Editing a minibinder against an ArsR family regulator

The target was an ArsR family transcriptional regulator from Anoxynatronum.

Target sequence: MPHNSDNTTMIQLQQAADLLKAMGHPVRLCILKRLTDRGVTNVQQLQHCLSVPQSTVSQHLAVLRNAGIIQGQRQGLEIHYQIIHPQVPALIHQLQLSMNDDSSP

Starting binder sequence: MSKKITKRQFRKFLRKHAKDFGKDMKENAKELEKAEDDSDDEDNDYTRKWAEELLKKFPKVFFKFLMNNAKNLKLADDDDDDEEED

The predicted pose of the binder on its target:
Amino acid sequence: MPHNSDNTTMIQLQQAADLLKAMGHPVRLCILKRLTDRGVTNVQQLQHCLSVPQSTVSQHLAVLRNAGIIQGQRQGLEIHYQIIHPQVPALIHQLQLSMNDDSSP
Amino acid sequence: MSKKITKRQFRKFLRKHAKDFGKDMKENAKELEKAEDDSDDEDNDYTRKWAEELLKKFPKVFFKFLMNNAKNLKLADDDDDDEEED
């Protein structure tokens, strides 16, 4: 798709800062890691994986959804979540490389 | 053209957001500690430690990401257009 805007100076910096603030929580980072690895997940799988209360998972999913990072779709009695922000998987990958890069490849 | 920022303005933006981000990270780390009970689930232990390590690395990734975005923004030089206020 053609992109129309090159507007961008402060808007892009602010959007980048806002994205990083929304990601910058240990529970939210774990959610994003699992979504990057698995593609789609639901609240029960996140609750099991993270061992936190369901209300905590739901609060952090709401933060990520409100920031435009994830989208939930109802499928039967469950809501399934996936990452929709195009930059987030690359950021998770960079975080993972930073953990591994303390030693030479 | 009129929306350019200088490298000095960008560094000031980074410093402000890094300070605010550091405060948020400390508050956010406390939330994970509150959620911890005496669980010894092994799968959970890897996930929590992974999240804590990522949180320690996140300021560095934050800085690198913003610097790469600054290259794409074609920042102006520091010379003439921001000496009024720091």
């Amino acid at each position: 798709m053609p992109h129309n805007s090159d507007n961008t100076t402060m808007i892009q910096l602010q959007q980048a800062a806002d994205l990083l603030k929304a990601m910058g929580h240990p529970v939210r980072l774990c959610i994003l890691k699992r979504l990057t690895d698995r593609g789609v997940t639901n609240v029960q799988q996140l609750q099991h994986c993270l061992s936190v209360p369901q209300s905590t998972v739901s609060q952090h999913l709401a933060v990520l959804r409100n920031a435009g990072i994830i989208q939930g779709q109802r499928q039967g009695l469950e809501i399934h979540y996936q990452i929709i922000h195009p930059q987030v998987p690359a950021l998770i990958h960079q975080l993972q490389l930073s953990m591994n890069d303390d030693s030479s490849p | 053209m009129s929306k350019k920022i200088t490298k000095r303005q960008f560094r000031k933006f980074l410093r402000k957001h890094a300070k605010d981000f550091g405060k948020d990270m400390k508050e956010n780390a406390k939330e994970l500690e509150k959620a911890e009970d005496d669980s010894d689930d092994e799968d959970n232990d890897y996930t929590r430690k992974w999240a804590e390590e990522l949180l320690k690395k996140f300021p560095k990734v934050f800085f690198k990401f913003l610097m790469n975005n600054a290259k794409n923004l074609k920042l102006a030089d520091d010379d003439d257009d921001d000496e009024e206020e720091d």

All structures and effects on binding here are a computer model's predictions, presumably reasonable but never measured.

The first candidate carried H17E and V61L, and its predicted affinity went up. In the binder's first helix, His17 had rested on target Ala17. Glu17 kept that contact and added a hydrogen bond to target Gln14 and a salt bridge to target Lys21. In the second helix, the longer Leu61 reached target Leu91 as well as Gln94 and Leu95. Either charge pairing or fuller nonpolar packing could explain the gain. This candidate became the reference, the best design so far and the basis for further edits.

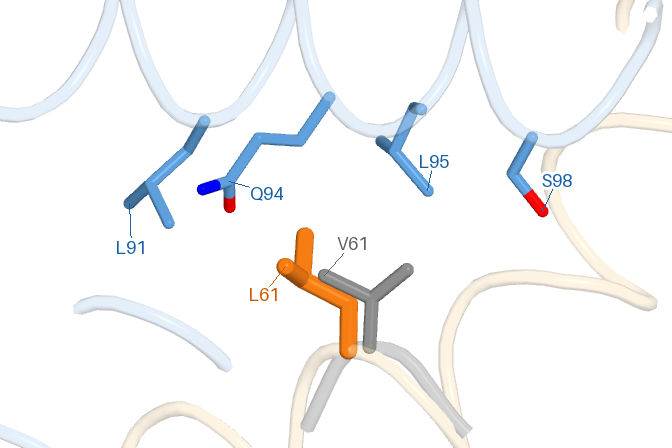
V61L beside target Leu91, Gln94 and Leu95, with the old side chain gray, the new one orange and target residues blue. Each close-up shows one of several predicted models, with close polar atoms joined by dashes; the text counts only contacts that most of the models share.

M25F, N28G and Y46F, when placed in the reference, left predicted binding about where it was. Binder Met25 had touched only target Gly24, whereas Phe25 also covered His25, Pro26 and Leu29. Binder Gly28 gave up asparagine's hydrogen bond to the target Gly24 backbone, and Phe46 only grazed the target. Gains and losses may have cancelled, and the edits were not kept.

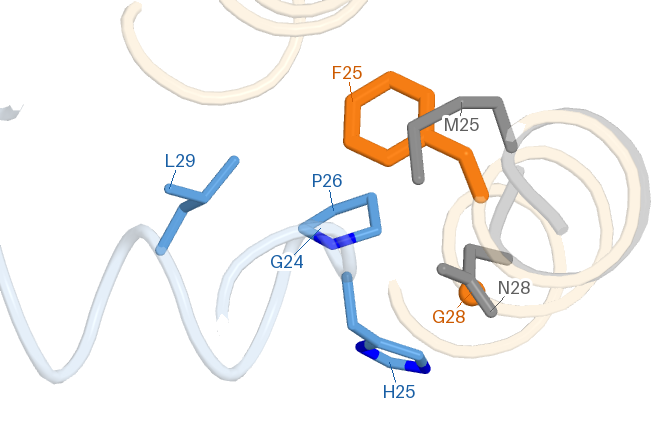
M25F and N28G beside target Gly24, His25, Pro26 and Leu29.

When K4E, F21E and L73I were introduced, the computed verdict was severe impairment, and they were dropped. The binder could not be placed reliably, leaving only the old contacts as clues. Its Lys4 had no steady partner, Phe21 had lain against target Lys21 and Gly24, and Leu73 against target Thr9, Gln12 and Leu13. Replacing a packed ring with a charge was a plausible but unproven cause.

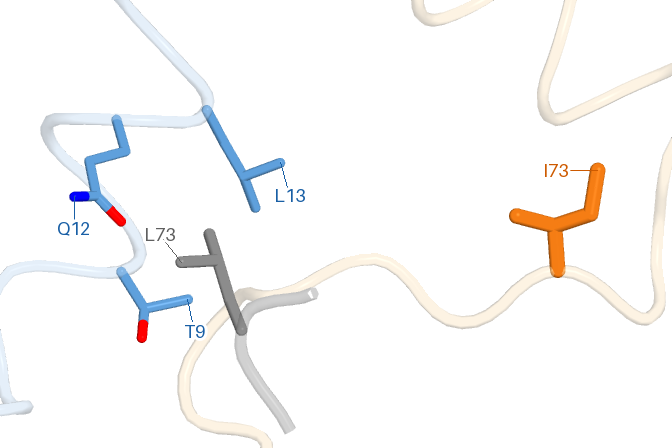
L73I laid onto the reference pose, near target Thr9, Gln12 and Leu13.

S2Y and F65V appeared inconsequential for predicted binding, so the reference stood. Binder position 2 only skimmed the target with either residue. In the second helix, Phe65 had spanned target Ala16, Leu19, Leu20, Gln87 and Leu91, while Val65 retained just Leu20. That so much contact could go without a clear cost suggested that the large ring was dispensable.

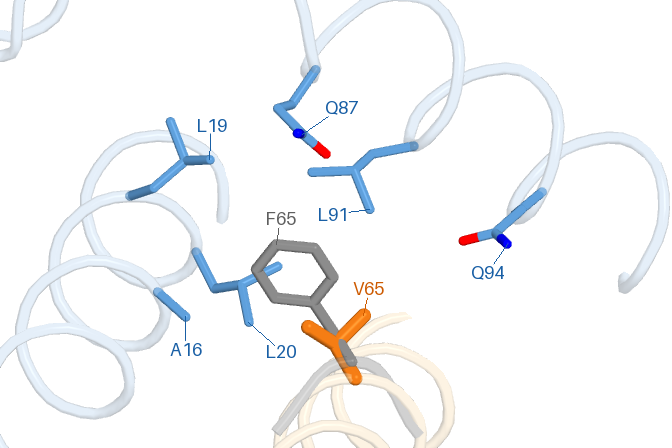
F65V among target Ala16, Leu19, Leu20, Gln87 and Leu91.

Predicted affinity for the candidate with A18Y, S39K and F65Y stayed about the same. Neither Tyr18 nor Lys39 of the binder engaged the target. Tyr65 preserved the ring's packing and added a hydrogen bond to target Gln87, perhaps merely replacing one that water could supply. None of these edits was carried forward.

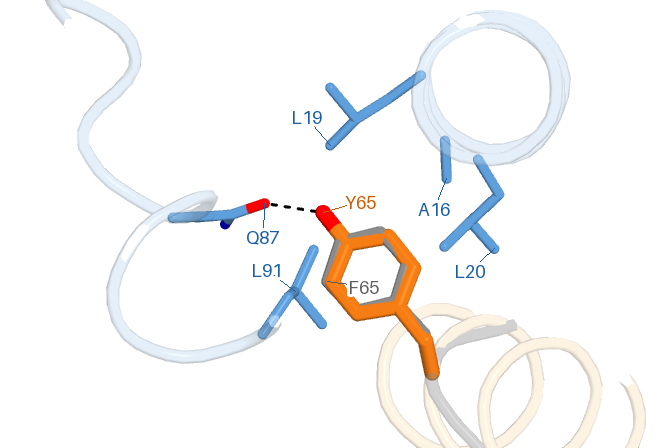
F65Y among target Ala16, Leu20, Gln87 and Leu91.

Placing F10W, N44D, F58E and L75Y in the reference shifted predicted binding very unfavorably, and they were discarded. No dependable bound arrangement emerged. Binder Phe10 had touched target Leu13, Asn44 had hydrogen bonded to target Ser51, and Leu75 had been peripheral. Binder Phe58 had sat among target Leu20, Met23, Gly24, Leu29 and Leu95. Burying a carboxylate in that nonpolar patch would probably be costly, although this edit was not tested alone.

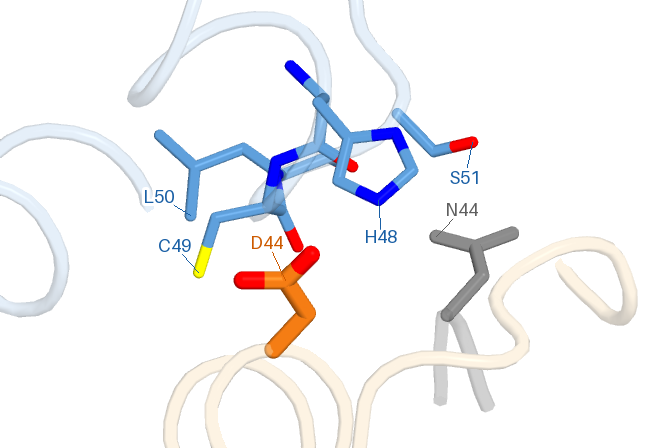
N44D laid onto the reference pose, near target His48, Cys49, Leu50 and Ser51.

With K57Q and L66I introduced, the modelled verdict was no real change, and the reference was retained. Binder Gln57 touched target Ser98 in place of lysine's contact with Met99 and salt bridge to Asp102, which suggested that the bridge was not essential. Binder Ile66 covered target Ala16 and Ala17 just as leucine had.

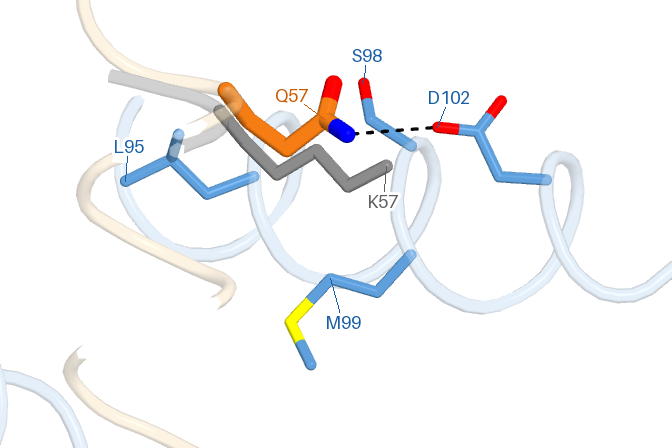
K57Q near target Ser98, Met99 and Asp102.

Y46F alone appeared to make no difference to computed binding and was not adopted. Neither ring at this second-helix position made steady contact with the target, so the hydroxyl presumably had little to contribute.

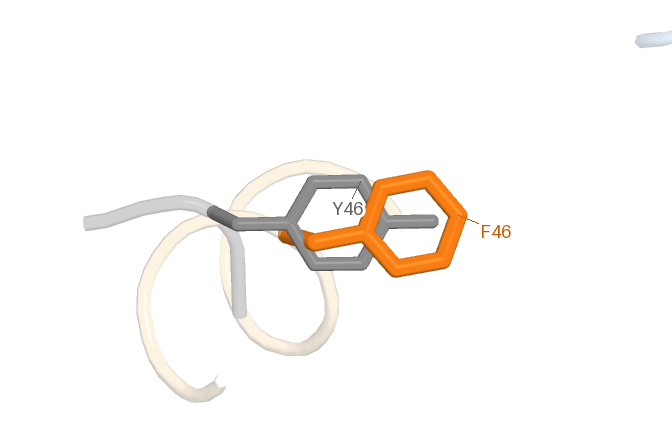
Y46F, with no target residue close enough to be drawn.

For the A51V and F58Y candidate, predicted affinity held roughly level. Binder Val51 added target Cys30 to alanine's contact with Pro26. Tyr58 kept phenylalanine's packing partners and formed a hydrogen bond to the target Leu20 backbone. The site seemed able to accommodate a hydroxyl here, but the added contacts brought no net benefit, and both edits were set aside.

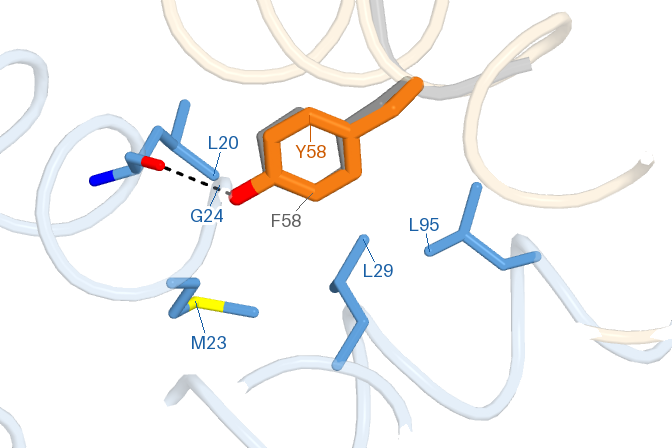
F58Y among target Leu20, Met23, Gly24, Leu29 and Leu95.

I5Q, K57N, F58W and L73Q, added to the reference, shifted predicted binding unfavorably and were rejected. The binder's position became uncertain. Its Ile5 and Leu73 had together covered target Thr9, Met10, Gln12 and Leu13, a surface that polar glutamines may have suited less well. Trp58 might also have been too bulky for its site, and Asn57 lacked the charge to pair with target Asp102.

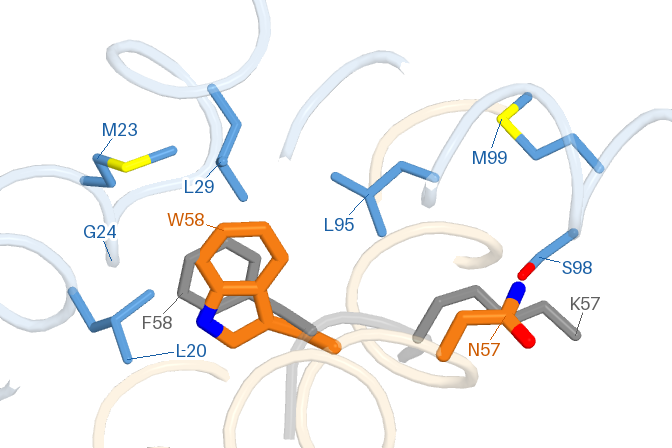
F58W and K57N near target Leu20, Met23, Leu29, Leu95 and Met99.

When M1S, M25F and L54A were introduced, the predicted verdict for binding was improvement, and all three entered the reference. Binder position 1 stayed clear of the target, and Phe25 here lost methionine's contact with target Gly24. In the second helix, Ala54 only brushed target Leu29, Leu95 and Met99, against which leucine had packed. These losses did not explain the gain. Binder Trp50 did acquire a hydrogen bond to target Gln96, so a smaller neighbor may have let it settle differently.

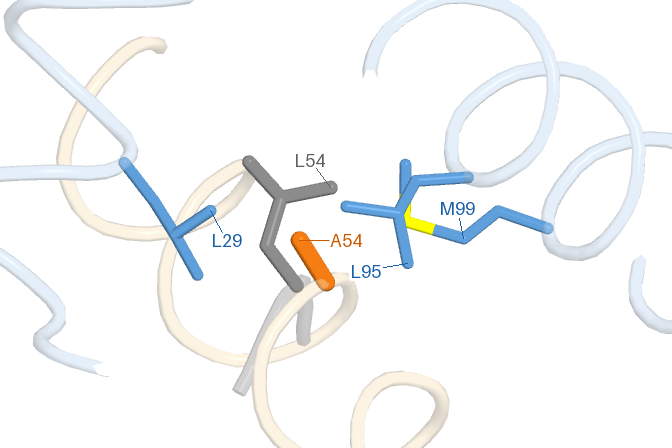
L54A beside target Leu29, Leu95 and Met99.

N69L appeared beneficial to predicted binding and was carried forward. Toward the end of the binder's second helix, Asn69 had touched target Ala16, whereas Leu69 met target Leu13. Nearby, binder Leu66 gained target Leu20, while binder Leu73 lost target Leu13 and Phe65 lost target Leu19. This lone edit earned the credit, probably because a hydrocarbon side chain suited that nonpolar helix face better than an amide did.

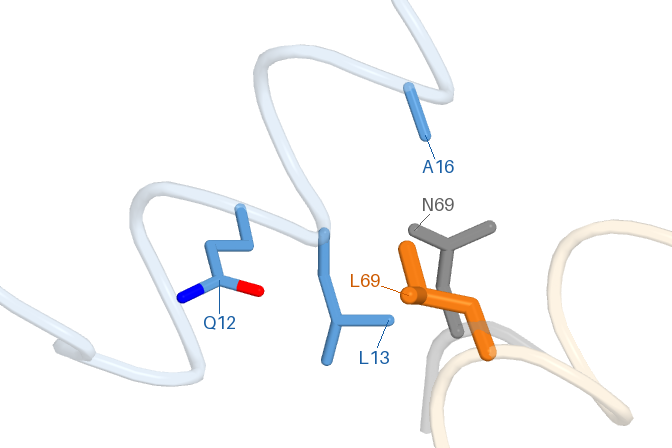
N69L beside target Gln12, Leu13 and Ala16.

Predicted affinity for the candidate with F13I, N28Y, N44H and F58Y fell sharply, and the reference stood. The binder shifted on the target. Its Phe13 had covered target Met10, Leu13 and Gln14, but Ile13 held none of them, and Glu17 lost its hydrogen bond to target Gln14. Binder Tyr28 touched target Pro26 instead of His25, His44 lacked asparagine's hydrogen bond to target Ser51, and Tyr58 kept only target Leu29 and Leu95. Since F58Y had been tolerated earlier, the other edits were likelier causes.

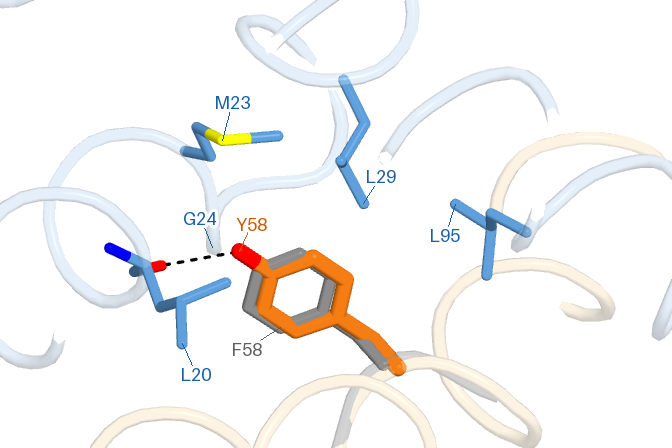
F58Y with target Leu20, Met23, Gly24, Leu29 and Leu95.

F62Y, placed alone in the reference, moved modelled binding in an unfavorable direction and was not kept. Both rings at this second-helix position lay against target Leu20, but target Lys21 lost its salbridge partner, binder Asp20, and its contact with binder Phe21. The added hydroxyl may have disturbed that neighborhood or been poorly satisfied beside a leucine.

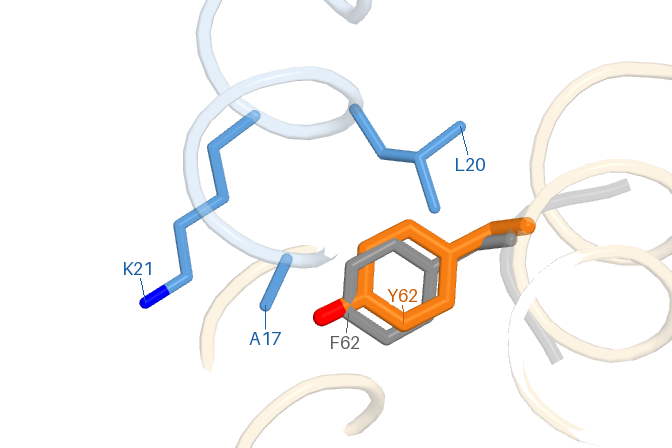
F62Y near target Ala17, Leu20 and Lys21.

Once F13E was introduced, the computed verdict was a large impairment, and the edit was discarded. Binder Glu13 abandoned the ring's contacts with target Met10, Leu13 and Gln14. Binder Ile5 also lost target Thr9, and Glu17 lost target Gln14 and Ala17. New packing by binder Phe25 did not compensate. This single edit suggested that Phe13 anchored its end of the first helix in a way that a charged side chain could not.

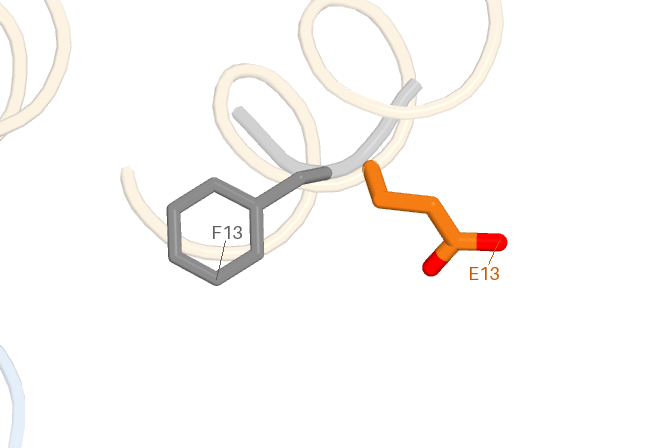
F13E with the old binder laid onto the new pose and no target residue close enough to be drawn.

I5V, N28G, Y46F and W50F together appeared beneficial to predicted binding and formed the new reference. Binder Val5 still covered target Thr9 and Met10. Phe50 gave up tryptophan's contact with target Ile92 and hydrogen bond to Gln96, but kept Leu29, Lys33 and Met99 and added Cys30. Binder Gly28 scarcely reached target His25, which asparagine had touched, while nearby Phe25 gained target Gly24. Phe46 had no steady partner. Smaller side chains may have eased the fit, but no single edit could be credited.

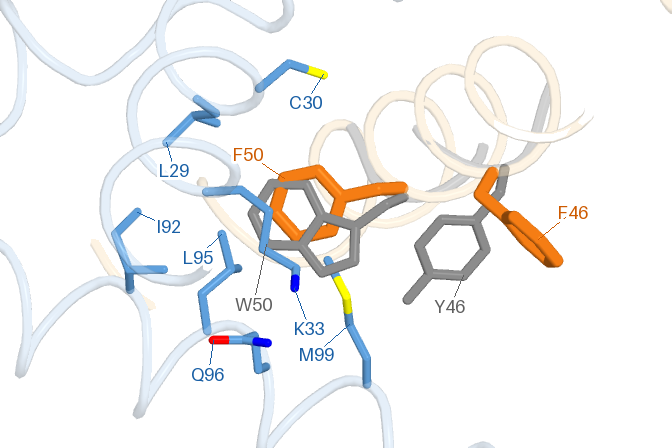
W50F and Y46F with target Leu29, Cys30, Lys33, Gln96 and Met99.

For the D20E and F63P candidate, predicted affinity went down, and neither edit was retained. Binder Glu20 preserved aspartate's salt bridge to target Lys21, and position 63 made no steady contact before or after, so the contacts offered no explanation. Proline lacks a backbone amide hydrogen and may have strained the binder's second helix beside Phe62.

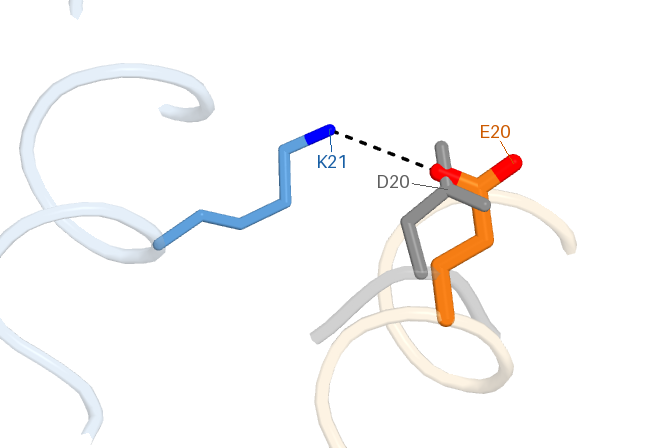
D20E beside target Lys21.

Putting V5T, E17D, F25Q and K57N into the reference made predicted binding far weaker, and they were dropped. Binder Thr5 let go of target Thr9 and Met10, and Phe13 lost target Met10 and Leu13. The shorter Asp17 still paired with target Lys21 but no longer bonded to Gln14. Binder Gln25 surrendered nearly all the ring's packing on target Gly24, His25 and Pro26, and Asn57 lost the bridge to target Asp102. Because that bridge had seemed dispensable earlier, loosening along the first helix and the preceding loop was the likelier cause.

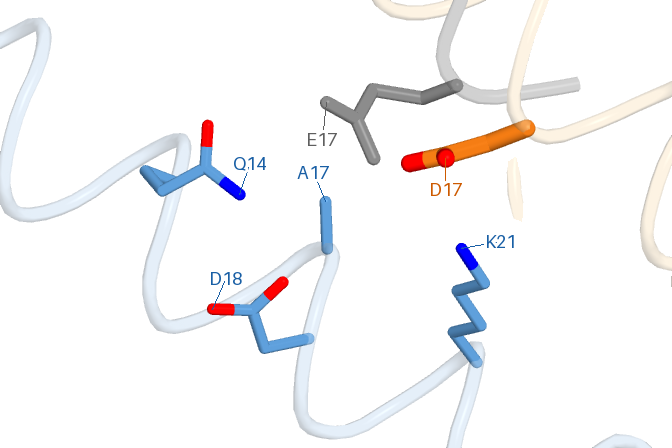
E17D near target Gln14, Ala17, Asp18 and Lys21.

With F21Y, D43N and F50Y introduced, the modelled verdict was impairment, so the reference remained. Binder Tyr21 touched target Lys21 as well as Gly24, and Tyr50 kept phenylalanine's partners. Binder Asn43 exchanged aspartate's salt bridge to target Arg34 for a hydrogen bond to His48. Hydrogen bonds from binder Glu31 to target His25 and from binder Asn44 to the target Cys49 backbone also disappeared. These polar losses may have mattered, though the new hydroxyls could not be ruled out.

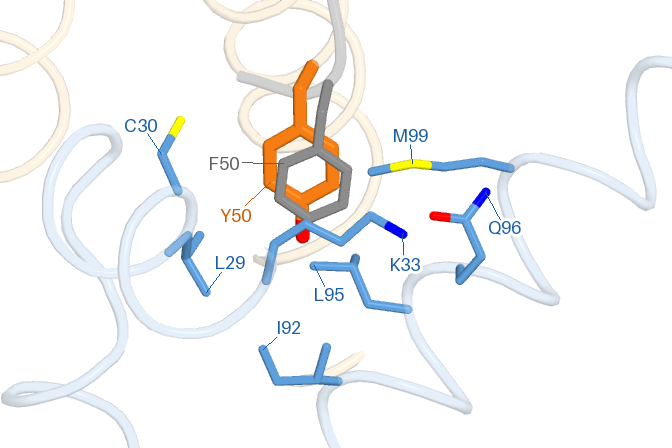
F50Y among target Leu29, Cys30, Lys33 and Met99.

The best design overall carried M1S, I5V, H17E, M25F, N28G, Y46F, W50F, L54A, V61L and N69L. It was predicted to bind far better than the start, with a confidently modelled interface.

Final binder sequence: SSKKVTKRQFRKFLRKEAKDFGKDFKEGAKELEKAEDDSDDEDNDFTRKFAEEALKKFPKLFFKFLMNLAKNLKLADDDDDDEEED

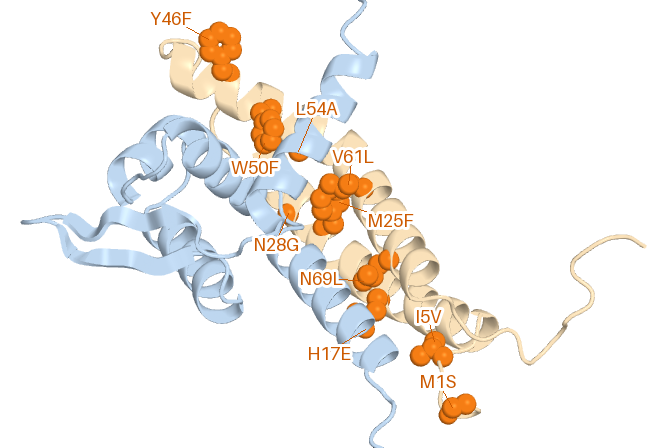
The whole final complex, with the target pale blue, the binder pale orange and side chains that differ from the start as orange spheres.

The predictions favored a binder that laid nonpolar side chains along the target's helices. Binder Val5, Phe10, Phe13, Leu69 and Leu73 covered the surface around target Met10 and Leu13, with single edits supporting phenylalanine at 13 and leucine at 69. Binder Phe58, Leu61, Phe62 and Leu66 covered the area around target Leu20 and Leu95, while Phe50 lay against target Leu29 and Met99. Binder position 65 tolerated valine or tyrosine, and small residues were acceptable at 28 and 54.

Around this core, the favored design set binder Glu17 and Asp20 against target Lys21 and binder Asp43 against target Arg34, with hydrogen bonds from binder Glu31 and Asn44. The predictions argued most directly against glutamate at binder position 13 and tyrosine at 62. Less certainly, since the edits came in groups, they disfavored acids at 21 and 58, polar residues at 5, 25 and 73, losing the charge at 43, and proline within the second helix.